Researcher: The site on this target, a MORN repeat variant from Gammaproteobacteria, mixes hydrophobic and polar side chains on its strands with charged loops alongside. How does a nanobody cover the greasy parts without stranding polar groups?

The target sequence is: MSAKQETKIIRNEAGIKLAELEMIDGKPHGKTRQWSENGVLTLEAEMKNGQYHGPYKSWWANGNLKEVGSYREGKRVGSYQWYKPTGELWNEHSYE

The starting nanobody is: EVQLVESGGGLVQAGGSLRLSCVASGITFGIYAMAWYRQPPGNERDWVATIILERPSYADSVKGRFTVSRDNAKNTLYLQMNSLEPEDTATYYCWDGLRDIWGQGTLVTVSS

In silico complex, binder last:
């Protein structure tokens, strides 16, 4: 049994956490999160075997919603929305 | 053993463009948190750009001129450098933040 599970944290030079990646055997697998230098959550997504797989949500640095959708094996699937930094819906697409 | 090898450096005139590559060898899985740094002659190593998954960030001095990207199928990190200035002269290094390893560097010289 050689699967190695860990959480990797990436920090900038000031020690501020920029990312948190759940990992299995050196690949992102599970929850991944990213933040701005001001501590605002900017990405929350699910990963499988190094690729986006599952729910995907991102935010602008001001905290407003940026993207909402899903991925399968690294490609967008289903309903996917983009928002402007001002908060209004900008575009929407359905992926196969 | 994992190694990072940069290439693509050289002499270029101010205003020109150059694309650097950093190939990761000796790994069975991709590159997921990578950065470019540079060391100007006689100075400390400075951060240039970072890419975590598909999300890049840049030092203020290079925003709008440099673009970092990666191709996990080739285990290759790229730095596209446009509108080069003499102040961009440096040895450029790639860094793998998950494994904490550095490449040997590639020299970029920008002449006025």

Modeller: We can follow that through changes chosen by a script, each compared with the current lead, the best design so far. All structures and outcomes are computed, and none is confirmed by experiment. Numbering runs sequentially along each chain and follows no antibody scheme.

Researcher: The first step pairs Arg55Leu in the binder's CDR2 with Arg99Gln in CDR3. What happens to binding?

Modeller: It is predicted to decrease. Arg55 rests against target Gln34 and Leu43 and hydrogen-bonds to the Thr42 backbone, though it sits near the like charge of Lys66. Arg99 has no consistent contact. The variant cannot be placed reliably; losing Arg55's bond is a plausible cause, but the changes are not separated.

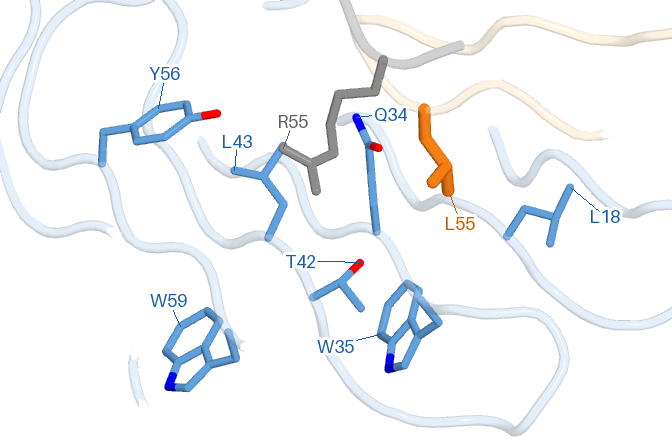
Arg55Leu near target Gln34, Thr42 and Leu43, with the old side chain gray, the new one orange and target residues blue. Here and below, any dashes link polar atoms that lie close in one sampled model; some don't hold up in repeat predictions, and the text doesn't count them.

Researcher: With Arg55Val alone, does binding go down?

Modeller: Yes, the predicted binding drops, again without a dependable pose. Valine removes the possible repulsion from target Lys66, but probably sacrifices more in reach and hydrogen bonding.

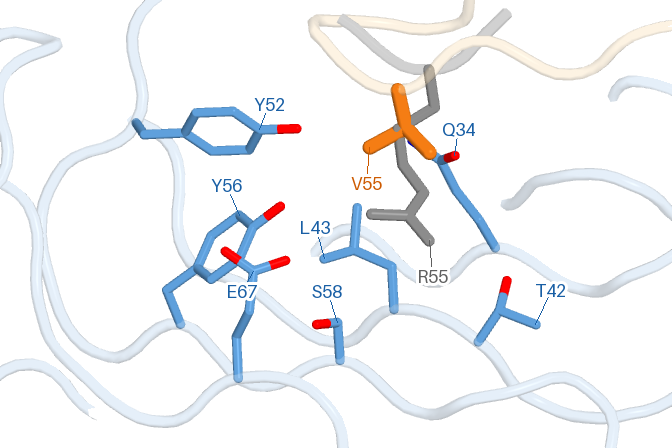
Arg55Val beside target Gln34, Thr42 and Leu43.

Researcher: Is Leu53Phe, also in CDR2, worth making for tighter binding?

Modeller: No, it is predicted to bind far worse. Leu53 nestles among target Leu21, Thr32, Met47 and Tyr52. Phenylalanine is hydrophobic too, yet yields no trustworthy pose, suggesting that its broad, rigid ring does not fit.

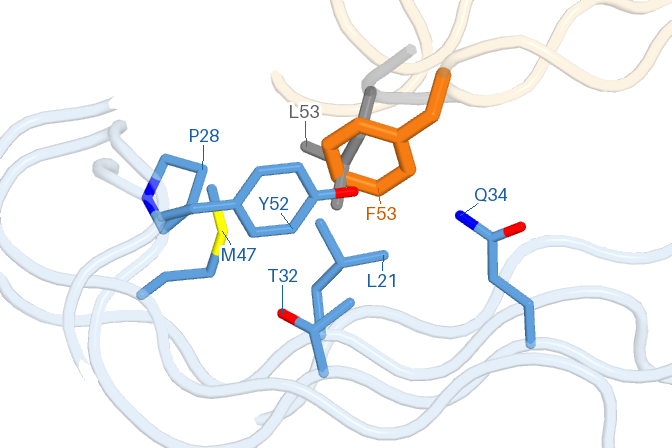
Leu53Phe among target Leu21, Thr32, Met47 and Tyr52.

Researcher: What is the expected effect of Glu54Asp, next along the loop?

Modeller: It is expected to enhance binding greatly. Glu54 only grazes target Tyr52, whereas Asp54 both hydrogen-bonds to it and packs against it. The shorter side chain seems to hold the same charge in a better position. Binder Arg55 is also no longer close to target Lys66. This becomes the current lead.

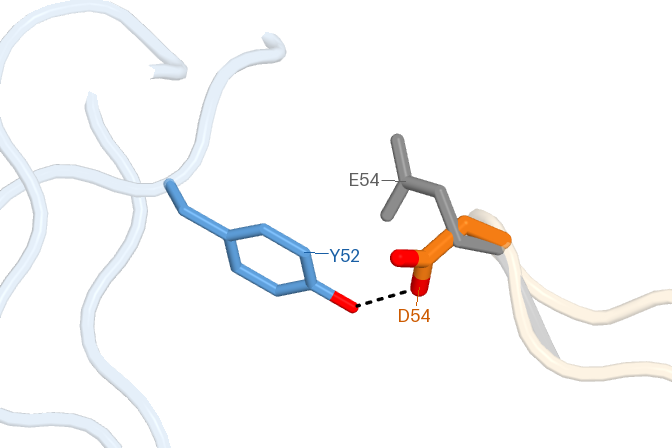
Glu54Asp beside target Tyr52.

Researcher: Is Leu53Tyr a favourable change?

Modeller: No, it is predicted to be strongly unfavourable. Leucine's snug contacts with target Leu21, Thr32, Met47 and Tyr52 give way to an uncertain placement. As with phenylalanine, ring bulk is the likely problem, and the hydroxyl offers no rescue.

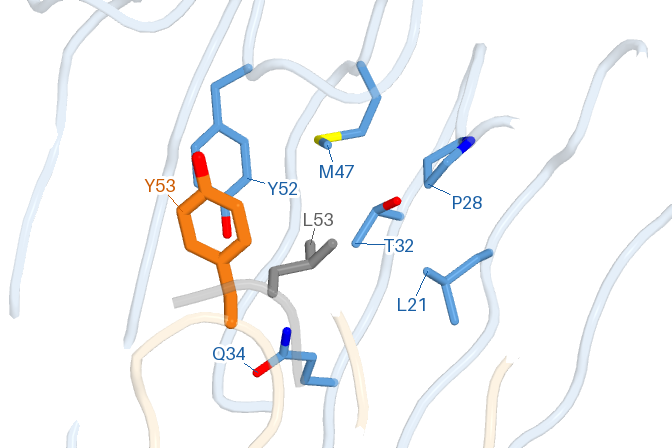
Leu53Tyr among target Leu21, Thr32, Met47 and Tyr52.

Researcher: How does Ile52Gln in the binder's CDR2 alter the interaction?

Modeller: The modelled interaction is greatly diminished. Ile52 lies against target Ile10, Ala19 and Gln34, and its backbone hydrogen-bonds to Gln34. No reliable pose emerges with glutamine. It could in principle keep the backbone bond, so the likelier cost is a polar amide on a largely nonpolar patch.

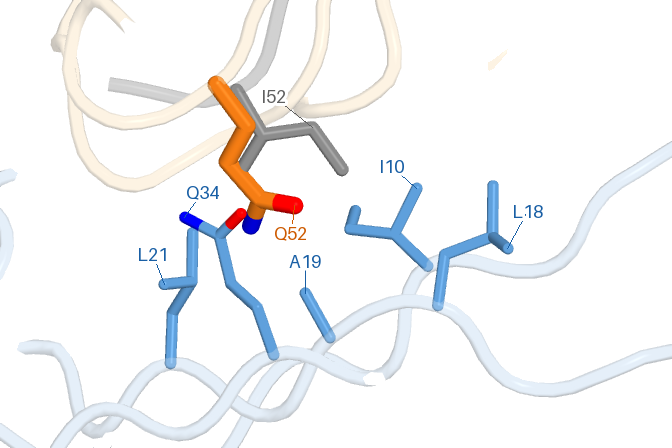
Ile52Gln overlaid on the lead's pose, near target Ile10, Ala19 and Gln34.

Researcher: What happens to binding with Ile52Leu and Asp54Ser together?

Modeller: Predicted binding falls sharply, and the complex is left unresolved. Leucine branches differently from isoleucine, which may disturb the fit over target Ile10 and Ala19. Serine lacks the charge and reach that aspartate offers target Tyr52. Either could be responsible.

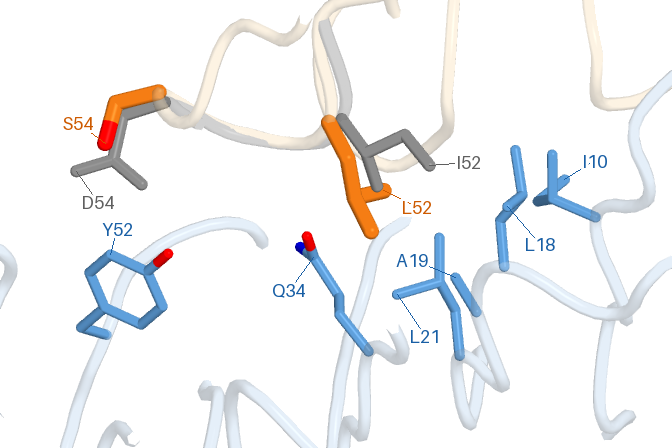
Ile52Leu and Asp54Ser overlaid on the lead's pose, near target Ile10, Ala19, Gln34 and Tyr52.

Researcher: Does binding go down with Leu53Thr?

Modeller: Yes, it drops in the prediction. Threonine hydrogen-bonds to target Gln34 and Tyr52 and still touches Met47, but loses leucine's packing with Leu21, Thr32 and Tyr52. Filling this hydrophobic space appears to matter more than adding polar bonds, which must compete with water.

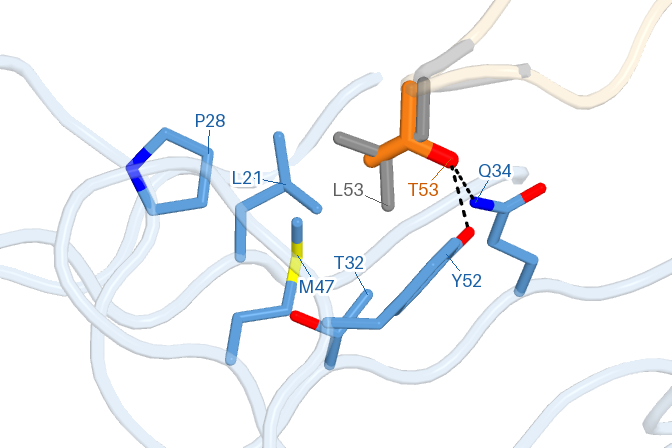
Leu53Thr among target Leu21, Thr32, Gln34, Met47 and Tyr52.

Researcher: Is the variant with Leu53Ile and Arg55Ser worth synthesizing?

Modeller: No, its expected binding is much weaker, with no settled pose. In the current lead, Arg55 hydrogen-bonds to target Gln34 and Thr42 and touches Leu43, a span serine probably cannot cover. Isoleucine also reshapes the side chain facing target Leu21 and Met47, so the cause stays ambiguous.

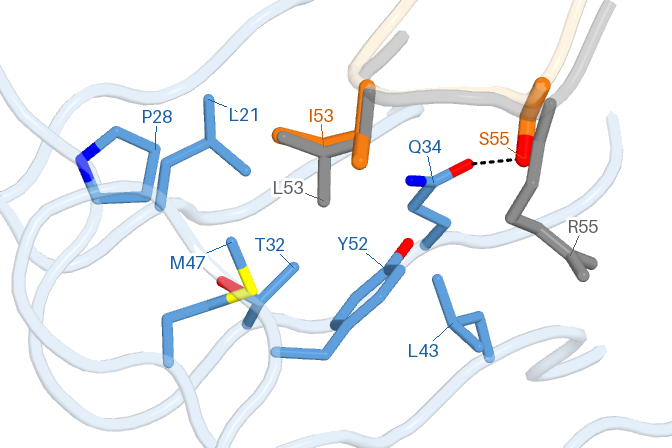
Leu53Ile and Arg55Ser near target Leu21, Gln34, Leu43, Met47 and Tyr52.

Researcher: What should I expect from Asp54Met with Arg55Met?

Modeller: A large loss of predicted binding. Met54 still touches target Tyr52 but hydrogen-bonds to it through the binder backbone. Met55 lies against target Gln34 and Leu43 without arginine's hydrogen bonds, and binder Leu98 loses contact with target Ile10. Packing alone seems a poor substitute for this charged pair.

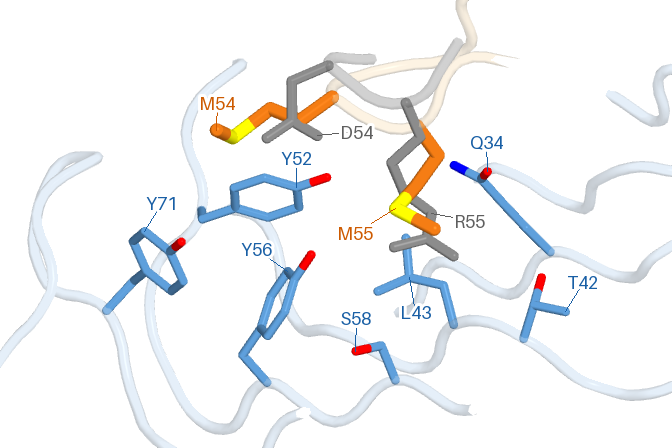
Asp54Met and Arg55Met near target Gln34, Thr42, Leu43 and Tyr52.

Researcher: Is Ile52Arg with Leu53Val favourable?

Modeller: No, the prediction is very unfavourable and offers no credible pose. Arginine brings a long, charged side chain to target Ile10 and Ala19, while valine has less reach than leucine toward Leu21 and Met47. Both could undermine the hydrophobic contacts.

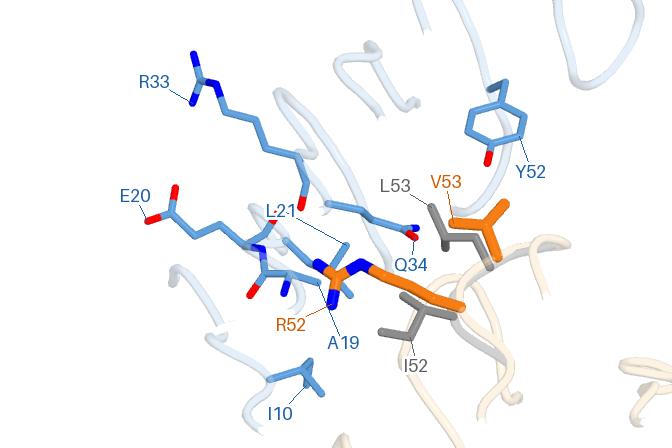
Ile52Arg and Leu53Val overlaid on the lead's pose, near target Ile10, Ala19, Leu21 and Tyr52.

Researcher: How does Phe29His in CDR1, together with Arg55Ile, alter the interaction?

Modeller: It is diminished in the model. Phe29 lies along the target loop of Asp25, Gly26 and Lys27; histidine gains a hydrogen bond to the Asp25 backbone but leaves Lys27. Ile55 merely touches target Gln34, giving up arginine's bonds and its Leu43 contact, and binder Asp54 stops packing against target Tyr52. The loss fits the other Arg55 replacements, though histidine's share is unknown.

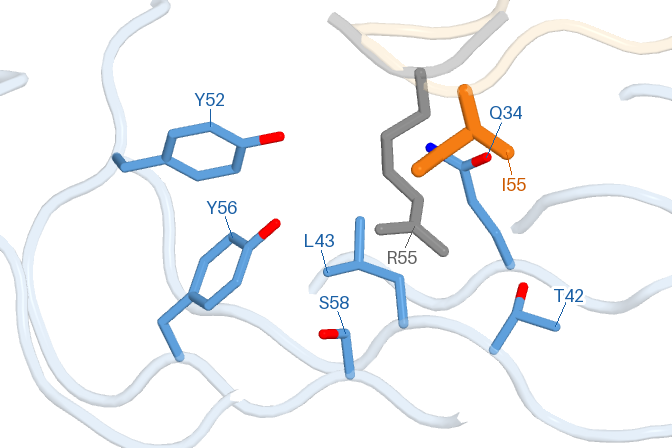
Arg55Ile near target Gln34, Thr42, Leu43 and Tyr52.

Researcher: What happens with Phe29Tyr plus Gly97Ile in CDR3?

Modeller: Predicted binding increases. Tyr29 keeps only the target Lys27 contact, while Ile97 packs against target Ile10, which glycine hardly reached. Binder Ala33 loses its contact with that residue, and framework Tyr37 gains a hydrogen bond to target Glu13. The added hydrophobic cover and new bond may explain the gain, but neither change is tested alone. Both are carried into the current lead.

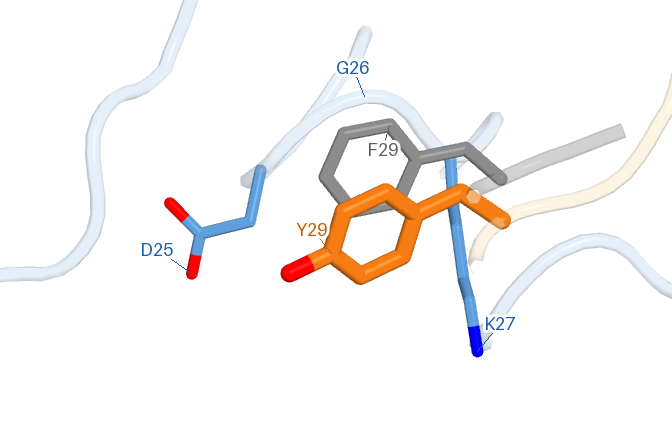
Phe29Tyr beside target Asp25, Gly26 and Lys27.

Researcher: Does binding go down with Tyr32Val in CDR1 and Leu98Ile in CDR3?

Modeller: Yes, steeply, by the prediction, and the placement becomes uncertain. Binder Tyr32 spreads across target Lys27, Pro28 and Gly50, a surface valine is probably too small to cover. Leu98 lies against target Lys8 and Ile10, where different branching could also hurt.

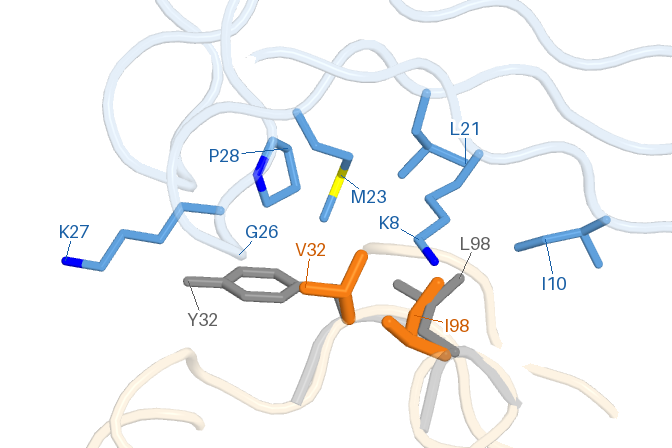
Tyr32Val and Leu98Ile overlaid on the lead's pose, near target Lys8, Ile10, Lys27 and Pro28.

Researcher: Is Tyr32Gln with Leu53Glu worth making?

Modeller: No, it is expected to bind far worse and has no convincing pose. Glutamine removes the ring lying against target Pro28, and glutamate puts a charge where leucine meets target Leu21, Met47 and Tyr52. Burying that charge would be costly, although the two effects cannot be separated.

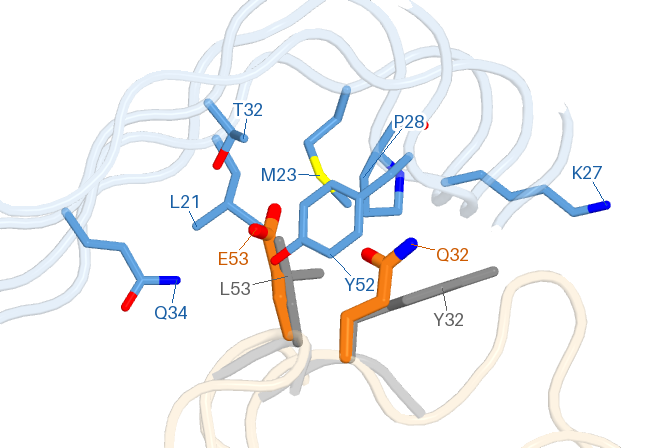
Tyr32Gln and Leu53Glu overlaid on the lead's pose, near target Leu21, Lys27, Pro28 and Tyr52.

Researcher: What is the expected effect of Ser57Thr in CDR2?

Modeller: Essentially none on predicted binding. Neither side chain makes a lasting contact with the target, so the extra methyl group presumably has nothing to engage. The current lead keeps serine.

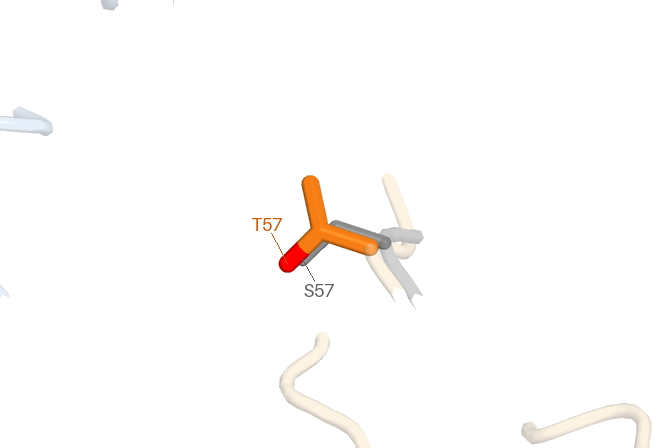
Ser57Thr, with no target residue close enough to be drawn.

Researcher: Is Tyr29Asn with Leu53Phe favourable?

Modeller: No, it is predicted to be highly unfavourable, with no dependable pose. Asparagine removes the ring resting on target Lys27, and phenylalanine may again crowd target Leu21, Met47 and Tyr52. Leu53Phe alone caused a large loss earlier, so this says little about asparagine.

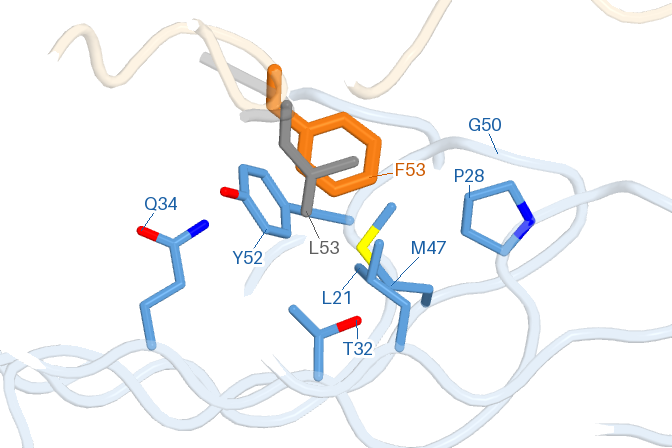
Leu53Phe near target Leu21, Met47 and Tyr52.

Researcher: How do Tyr29Ile and Asp54Glu together alter the interaction?

Modeller: The computed interaction is diminished. Ile29 keeps the target Lys27 contact and adds Gly26. Glu54 retains a hydrogen bond to target Tyr52 but loses the packing. That agrees with the earlier preference for aspartate and suggests the bond alone is not enough, though isoleucine may contribute to the loss.

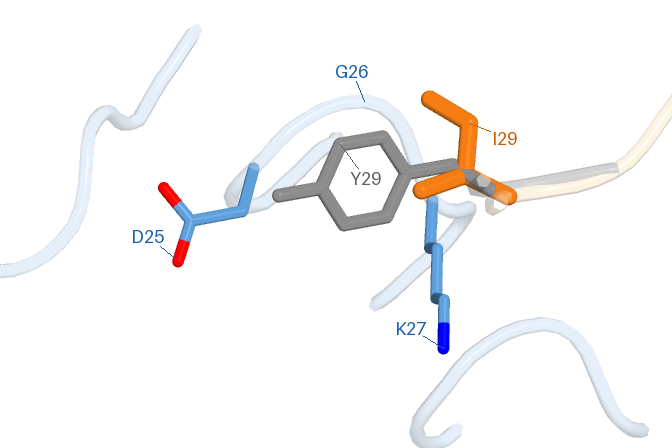
Tyr29Ile beside target Asp25, Gly26 and Lys27.

Researcher: Which design comes out best overall?

Modeller: The one carrying Phe29Tyr, Glu54Asp and Gly97Ile. It is predicted to bind far better than the start, with a confidently modelled interface.

Its sequence is: EVQLVESGGGLVQAGGSLRLSCVASGITYGIYAMAWYRQPPGNERDWVATIILDRPSYADSVKGRFTVSRDNAKNTLYLQMNSLEPEDTATYYCWDILRDIWGQGTLVTVSS

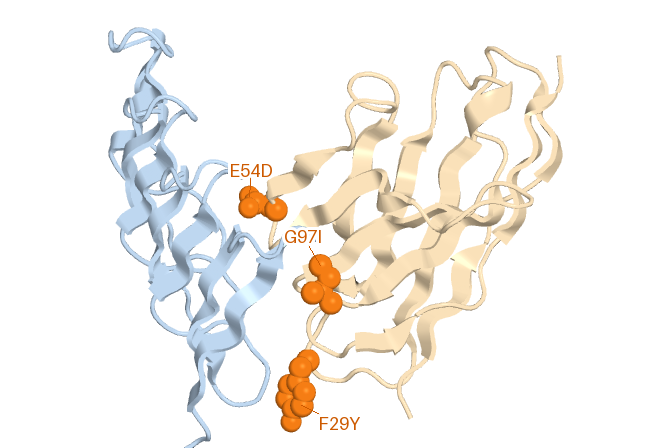
The final complex, with the target pale blue, the binder pale orange and the side chains at Phe29Tyr, Glu54Asp and Gly97Ile as orange spheres.

Researcher: So what does this target want from a binder?

Modeller: The predictions favour a closely fitted CDR2. Binder Ile52 supplies hydrophobic cover for target Ile10 and Ala19, and Leu53 fits against target Leu21, Met47 and Tyr52. Beside them, the short, acidic Asp54 bonds to and packs against target Tyr52, while the long Arg55 reaches Gln34, Leu43 and the Thr42 backbone.

Around that core, they favour binder Tyr29 and Tyr32 on the loop containing target Lys27, hydrophobic Ile97 and Leu98 at target Ile10, and framework Tyr37 bonding to target Glu13. These preferences are less certain, since none is isolated by a single change.

They argue against aromatic rings or a small polar side chain at binder position 53, a polar replacement at 52, lengthening the acid at 54, and trading Arg55 for a side chain that can only pack.